Interviewer: The target is a YigZ family protein from Candidatus Marinimicrobia: MSEVDTFLTIKGDASSLLKGKGSKFIGYISPVQNEQEAKMKLDTVKKKYHDATHNCWAFRVGQGDNIKGLSGDDGEPSGSAGAPMLSVITGADLTNLIVVVTRYFGGTKLGVGGLIRAYGGCVKLLIENATVIEQTITADVTLLVDYPLLSNVLRAASRFKAEVRQDHEEGKALVTVSVRLSEVDKFRSEIVDATGGSVLFR

The starting nanobody, numbered sequentially along its chain: QVQLVESGGGLVQAGGSLRLSCAASGSSTSFDAMGWYRQAPGKQRDFLAVIHRSTPLKYADSVKGRFTISRDNAKNTAYLQMNSLKVEDTAVYYCAAFNFLDLDNDYWGQGTQVTVSS

The predicted pose of the binder on its target:
């Protein structure tokens, strides 16, 4: 069975604003490729809103079995901010993004239900404001082949519309091809056929 | 109009279990979240649990491990499974529902009595 090789993410940043019972909730959504980038963007928002009462956050990164989701309440009661934010992202089937919701306290307590509503709502509005896109998942296929056969490999990669990187190893071509995940097995078979089996997969 | 109707309350011995249900009916029954609260005699209404679609978000510390919130979205119904009940759990139990983008409107049921005897 072919694996699913696409995922939903966002293109560009977006913002939102919700007000309730005197508090102001400022939302920010941004694409990230990994946890390190998510943490860097979080730090940037925290610096921008260093005088805010709370900077709560959630991110999801990765695809398939490697999806990682984390969240933080930044001084709100445990589970009242980060968890609803992450739940909204997960329900939208989005990955490779971070959301940050910055709260300026307005003097009226919202209670646990009110907080969950406000943080979840701010993220739901962020997603409505964002540009959602679909991307493909690729895998790298690395192979070693004699130079007379290199053109056969490059033609195969072109038929798969795959990105290619070339290098050199001990007088042979070292080729890395970024192939759509669902097509990896078909690509490997085409390489074997195109080279008469004179290829070494790494 | 929207109505939330709780059921499943009653008298139970300490250590026992009950399952509460909350059915939503009316012109709009698709809520982002549903939750459970309770009010003991002479006390303020306390938060117990909330669920977003099918994902539980938070439980009060007093009920963690004993109570489980769940939801059947096709039936517009939320449930509260209450195990290992204590006399202190005696209260009127209320269902609540809300939408994330509507900070001004909460929907509440009329409540169902749960009494735990020793």
């Amino acid at each position: 069975m072919s694996e699913v090789d696409t995922f939903l993410t966002i293109k560009g940043d977006a913002s939102s604003l919700l007000k309730g019972k005197g508090s102001k909730f400022i939302g920010y959504i941004s694409p990230v490729q990994n946890e390190q980038e998510a943490k860097m963007k979080l730090d940037t928002v925290k610096k921008k809103y260093h005088d805010a009462t709370h900077n709560c956050w959630a991110f999801r990164v990765g695809q398939g079995d490697n999806i990682k989701g984390l969240s933080g309440d930044d001084g709100e009661p445990s589970g009242s901010a980060g968890a609803p934010m992450l739940s909204v992202i997960t329900g939208a089937d989005l990955t490779n993004l971070i959301v940050v919701v910055t709260r300026y306290f307005g003097g009226t307590k919202l209670g646990v239900g009110g907080l969950i509503r406000a943080y979840g709502g701010c993220v739901k509005l962020l997603i409505e404001n964002a540009t959602v896109i679909e991307q493909t998942i690729t895998a790298d296929v690395t192979l070693l082949v004699d130079y007379p056969l290199l053109s056969n490999v490059l033609r195969a990669a072109s038929r798969f519309k795959a990105e290619v990187r070339q290098d050199h190893e001990e007088g042979k071509a070292l080729v890395t091809v970024s192939v759509r995940l669902s097509e990896v097995d078909k690509f490997r078979s085409e390489i074997v056929d195109a080279t008469g089996g004179s290829v070494l997969f790494r | 109009q929207v109505q939330l109707v709780e059921s499943g309350g009653g008298l139970v011995q300490a250590g026992g279990s009950l399952r509460l249900s909350c059915a939503a009916s009316g012109s709009s029954t698709s809520f982002d979240a549903m939750g459970w609260y309770r009010q003991a005699p002479g006390k303020q209404r306390d938060f117990l649990a909330v669920i977003h679609r099918s994902t539980p978000l938070k439980y009060a510390d007093s009920v963690k491990g004993r109570f489980t919130i769940s939801r059947d979205n096709a039936k517009n119904t939320a449930y509260l499974q209450m195990n290992s009940l204590k006399v202190e759990d005696t209260a009127v139990y209320y269902c609540a529902a809300f939408n994330f983008l509507d900070l001004d409107n909460d929907y509440w049921g009329q409540g169902t009595q749960v009494t735990v005897s020793s």

Designer: All structures and binding outcomes here are computer predictions, not measurements.

Interviewer: Rank N105V, in the binder's CDR3, against the starting design. Which binds more strongly?

Designer: Neither; the predictions look equivalent. Asn105 only grazes the target's Arg117, while Val105 hydrogen-bonds to it through the backbone, which needs no particular side chain. Elsewhere, binder Lys58 gains contact with target Gly79, and binder Arg53 is no longer near target Lys124. The starting design remains the parent.

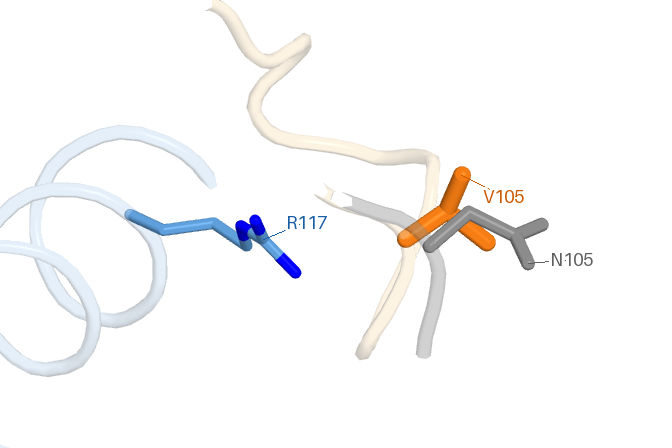
N105V beside Arg117, with the old side chain gray, the new one orange and the target's residues blue. Throughout, dashed lines are the polar contacts of just the one model drawn; some don't hold up in repeat predictions, and the text doesn't count them.

Interviewer: Would L57R, in CDR2, make a stronger or weaker binder?

Designer: Far weaker, by prediction. Leu57 rests against the target's helical Pro84, and with arginine the model finds no reliable binding arrangement. A long, charged side chain probably suits this nonpolar spot poorly. Leucine stays.

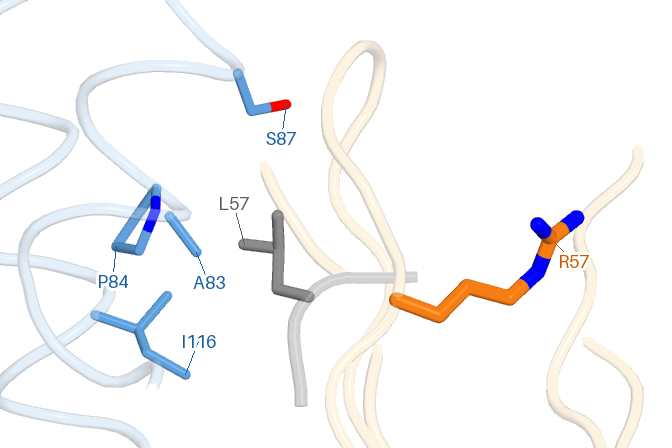
L57R laid onto the parent's pose, with target Ala83, Pro84, Ser87 and Ile116.

Interviewer: What does R53L, also in CDR2, do to binding?

Designer: Improvement, as modelled. Arg53 puts a positive charge near the target's positive Lys124, whereas Leu53 is neutral and just brushes target Gly91. With so little new contact, the gain likely comes from relieving repulsion. This variant becomes the parent.

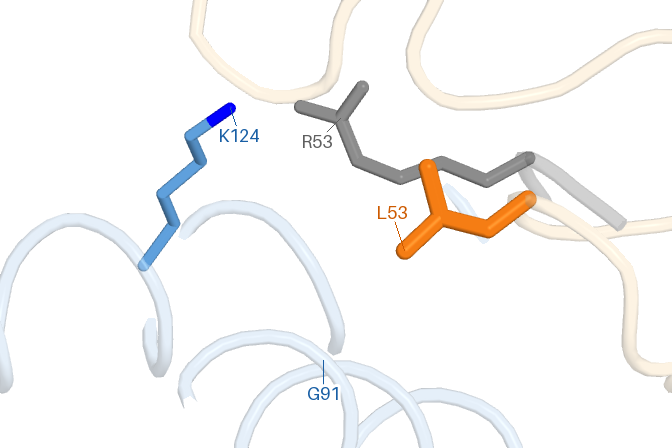
R53L with target Gly91 and Lys124.

Interviewer: How does N105V rank against this new parent?

Designer: They come out level in the predictions. Here Asn105 already makes the backbone hydrogen bond to target Arg117, and valine simply preserves it. Asparagine is retained.

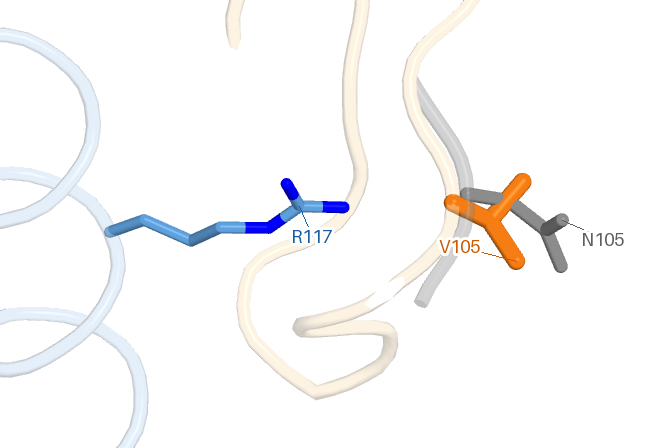
N105V with target Arg117.

Interviewer: Stronger or weaker with K58L, in CDR2?

Designer: Predicted weaker. Lys58 hydrogen-bonds to the backbone of Ser78 in a target loop and lies against target Val112. Leucine has no side-chain donor and gives up both interactions, touching target Gly79 instead. That seems a poor trade, and lysine stays.

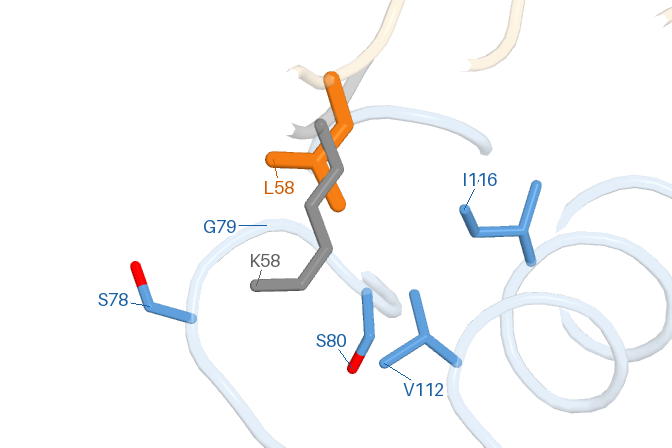
K58L with target Ser78, Gly79, Ser80, Val112 and Ile116.

Interviewer: Sum up the effect of H52V, in the same loop.

Designer: A steep predicted decline. His52 hydrogen-bonds to the target's Ser87 and packs against both that serine and Val88. The valine variant has no dependable pose, so I can't describe its contacts, but this shorter, nonpolar side chain cannot supply the hydrogen bond and probably fills the space less well. The parent keeps histidine.

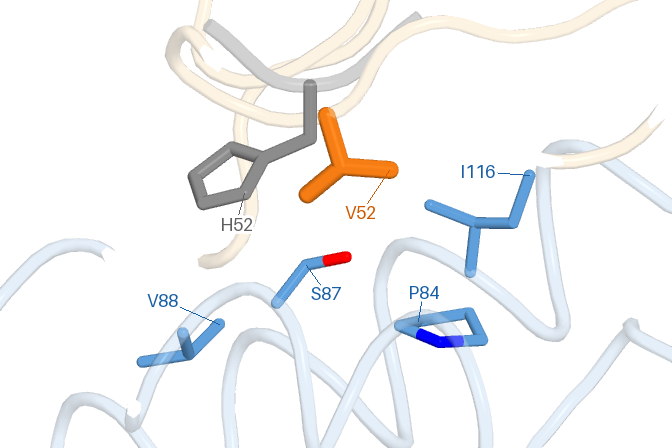
H52V with target Pro84, Ser87, Val88 and Ile116.

Interviewer: Which ranks higher, K58N or the parent?

Designer: The parent is expected to bind more strongly, so it stands. Asn58 hydrogen-bonds to the target backbone at Ser78 and Gly79 and packs against Gly79, but loses Val112, as leucine does. Hydrogen bonding alone appears insufficient: lysine's length may matter because it reaches both the loop and Val112.

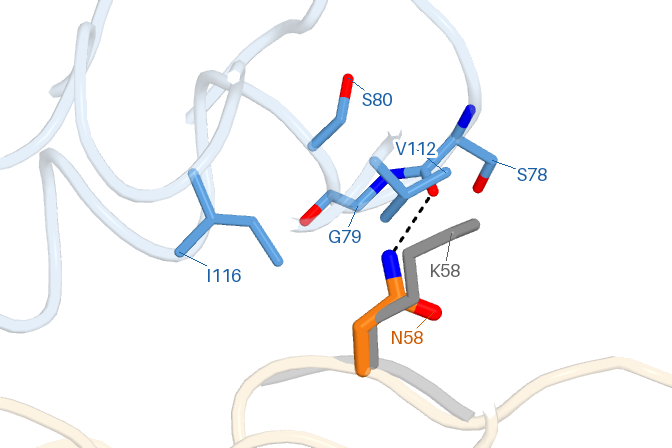
K58N with target Ser78, Gly79, Ser80, Val112 and Ile116.

Interviewer: Would L103E, in CDR3, strengthen or weaken binding?

Designer: Neither; the prediction is comparable to before. Leu103 lies against target Arg117 and hydrogen-bonds to it through the backbone. Glu103 hardly reaches that arginine and forms no salt bridge. Binder Leu101 also loses target Leu125, and binder Asn105 loses its backbone bond to Arg117. Attraction between the opposite charges might offset these losses. The parent is unchanged.

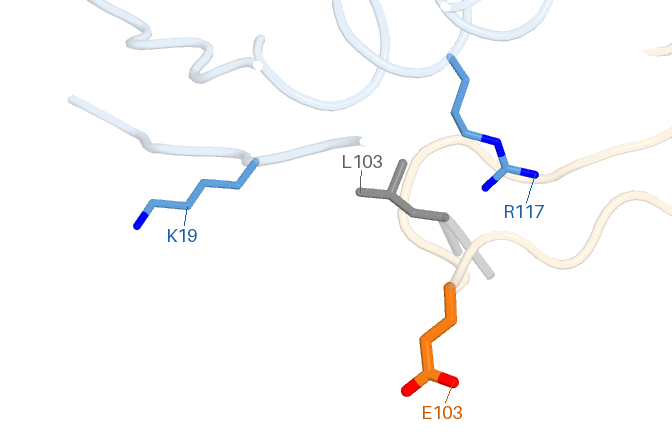
L103E with target Lys19 and Arg117.

Interviewer: Your brief verdict on A33V, in CDR1?

Designer: A predicted improvement. Ala33 has no consistent contact with the target, and Val33 just reaches its Ile116. Binder Leu57 now packs against Ile116 too, while binder Leu103 loses its packing and backbone bond with target Arg117. The larger side chain may help the binder close around the hydrophobic Ile116. This is the new parent, carrying R53L and A33V.

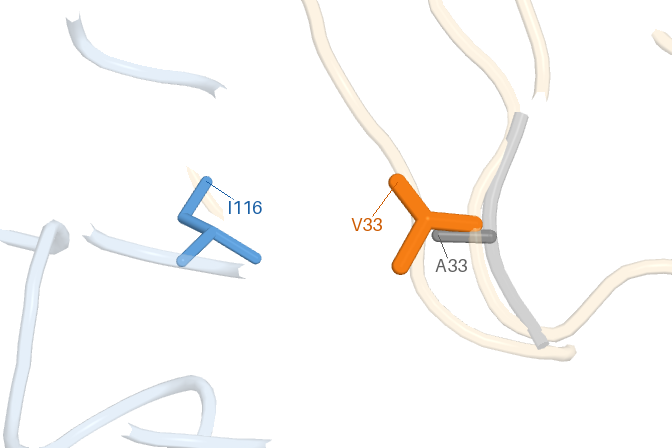
A33V with target Ile116.

Interviewer: Rank L57V against that parent.

Designer: The parent is far ahead in predicted binding and stays. Leu57 now spans the target's Ala83, Pro84 and Ile116. The shorter valine keeps Ala83 and Pro84 but misses Ile116, and new contact between binder Lys58 and target Gly79 doesn't compensate. Reach seems to matter here as well as hydrophobicity.

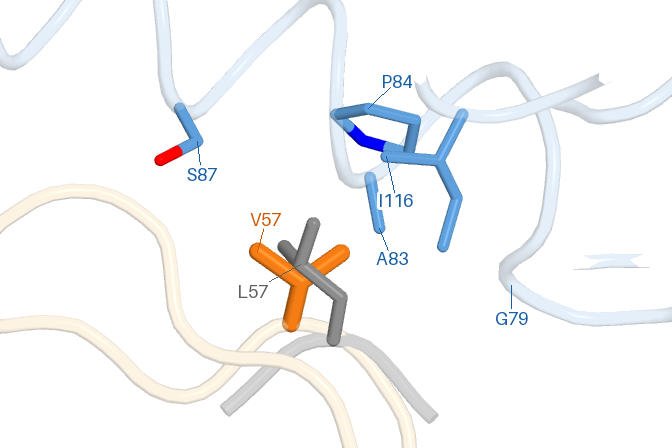
L57V with target Gly79, Ala83, Pro84, Ser87 and Ile116.

Interviewer: Is L101W, in CDR3, a stronger or weaker binder?

Designer: Much weaker in the model. Leu101 nestles against Gly121, Lys124 and Leu125 on a target helix, while tryptophan merely skims Lys124. Binder Leu103 regains its hold on target Arg117, but binder Leu57 loses target Ala83 and Ile116. The bulky ring probably fails to fit and shifts the wider interface. Leucine is kept.

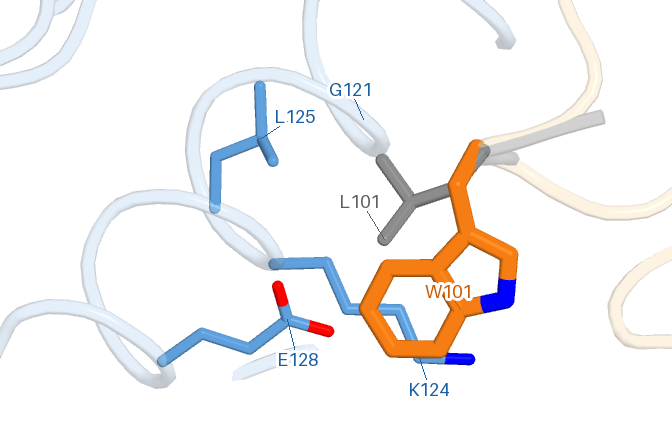
L101W with target Gly121, Lys124, Leu125 and Glu128.

Interviewer: And L57F?

Designer: A large computed decline. Phenylalanine keeps leucine's target partners, Ala83, Pro84 and Ile116, and adds Ser87. In CDR3, Leu103 gains packing against target Arg117, but Asp102 loses its backbone hydrogen bond to it. These contacts don't readily explain so large a drop. Given the arginine and valine results, I infer that the site needs leucine's particular size and shape, so Leu57 remains.

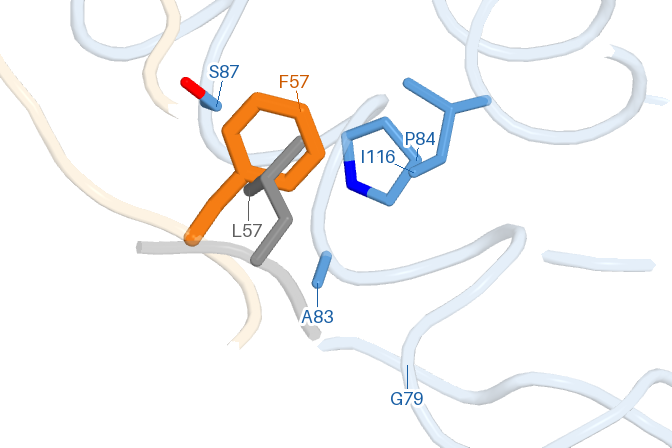
L57F with target Gly79, Ala83, Pro84, Ser87 and Ile116.

Interviewer: With Val33 in place, how does L103E rank against the parent?

Designer: The variant is predicted to bind more strongly. Both leucine and glutamate make only glancing contact with target Arg117, and binder Leu101 gains packing against target Leu18. Since A33V has already loosened Leu103's grip, replacing it may now cost little, while a negative charge near the arginine could help even without a salt bridge. L103E joins the parent.

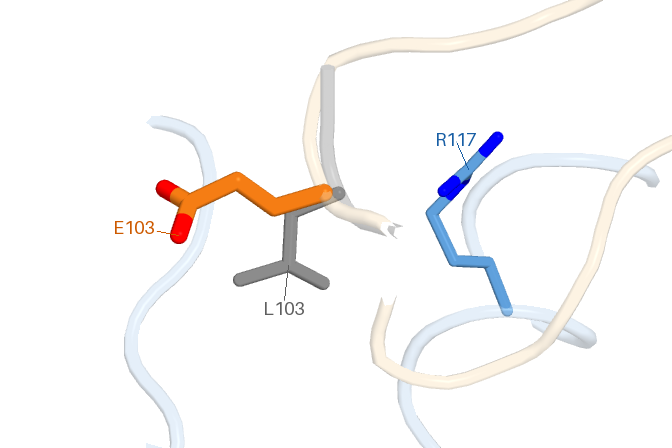
L103E with target Arg117.

Interviewer: Does L53Q make it stronger or weaker?

Designer: Neither; predicted binding is about the same. Glutamine, like leucine, only brushes target Gly91. That a polar and a nonpolar residue do equally well supports the idea that losing arginine's charge is what counts here. Leu53 stays.

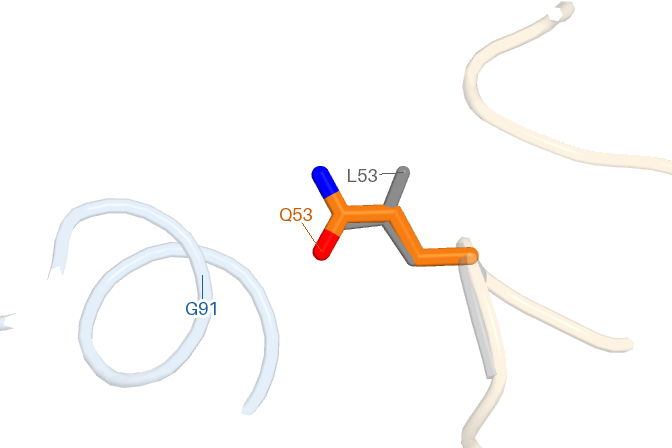
L53Q with target Gly91.

Interviewer: A verdict on L101E?

Designer: Decline, according to the model. Leu101 contacts the target's Leu18, Gly121, Lys124 and Leu125. Glutamate keeps only Lys124, forming a salt bridge with it, and sits near the target's negative Glu128. Meanwhile, binder Asp32 loses its own salt bridge to Lys124. The mutation seems to swap one bridge for another while sacrificing packing and adding repulsion, and it is not carried forward.

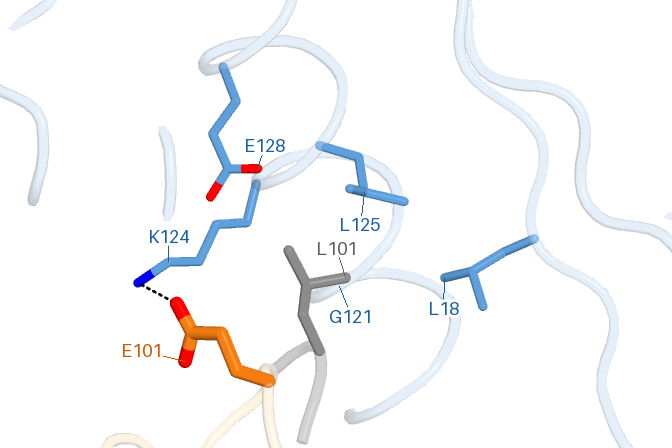
L101E with target Leu18, Gly121, Lys124, Leu125 and Glu128.

Interviewer: Which design is best overall?

Designer: The one combining A33V, R53L and L103E. It has a confidently modelled interface and is predicted to bind far better than the starting nanobody: QVQLVESGGGLVQAGGSLRLSCAASGSSTSFDVMGWYRQAPGKQRDFLAVIHLSTPLKYADSVKGRFTISRDNAKNTAYLQMNSLKVEDTAVYYCAAFNFLDEDNDYWGQGTQVTVSS

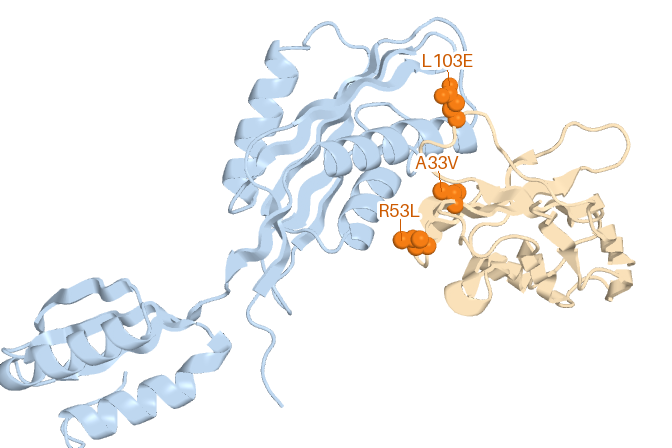
The whole final complex, with the target pale blue, the binder pale orange and the side chains that differ from the start as orange spheres.

Interviewer: What does this target want from a binder?

Designer: The predictions favor closely fitted hydrophobic side chains against its helices, supported by specific polar contacts. On the binder, that means leucine at 57 to span target Ala83, Pro84 and Ile116, and leucine at 101 to cover target Leu18, Gly121, Lys124 and Leu125. Histidine at 52 supplies a hydrogen bond to target Ser87, and lysine at 58 reaches both the target's Ser78 backbone and Val112.

Other modelled contacts go untested by mutation. Binder Phe47, Val50, Phe98 and Phe100 cover the target surface around Val112, Ile116 and Arg117. Binder Asp32 and Asp106 form salt bridges with target Lys124 and Arg117, respectively, and Asp102 adds a backbone bond to Arg117.

At the binder's margins, the predictions favor valine at 33, a neutral residue at 53 and, once Val33 is present, glutamate at 103; position 105 accepts asparagine or valine. They argue against positive charge near target Lys124, shorter side chains at binder positions 52, 57 and 58, and bulky rings or charges at 57 and 101.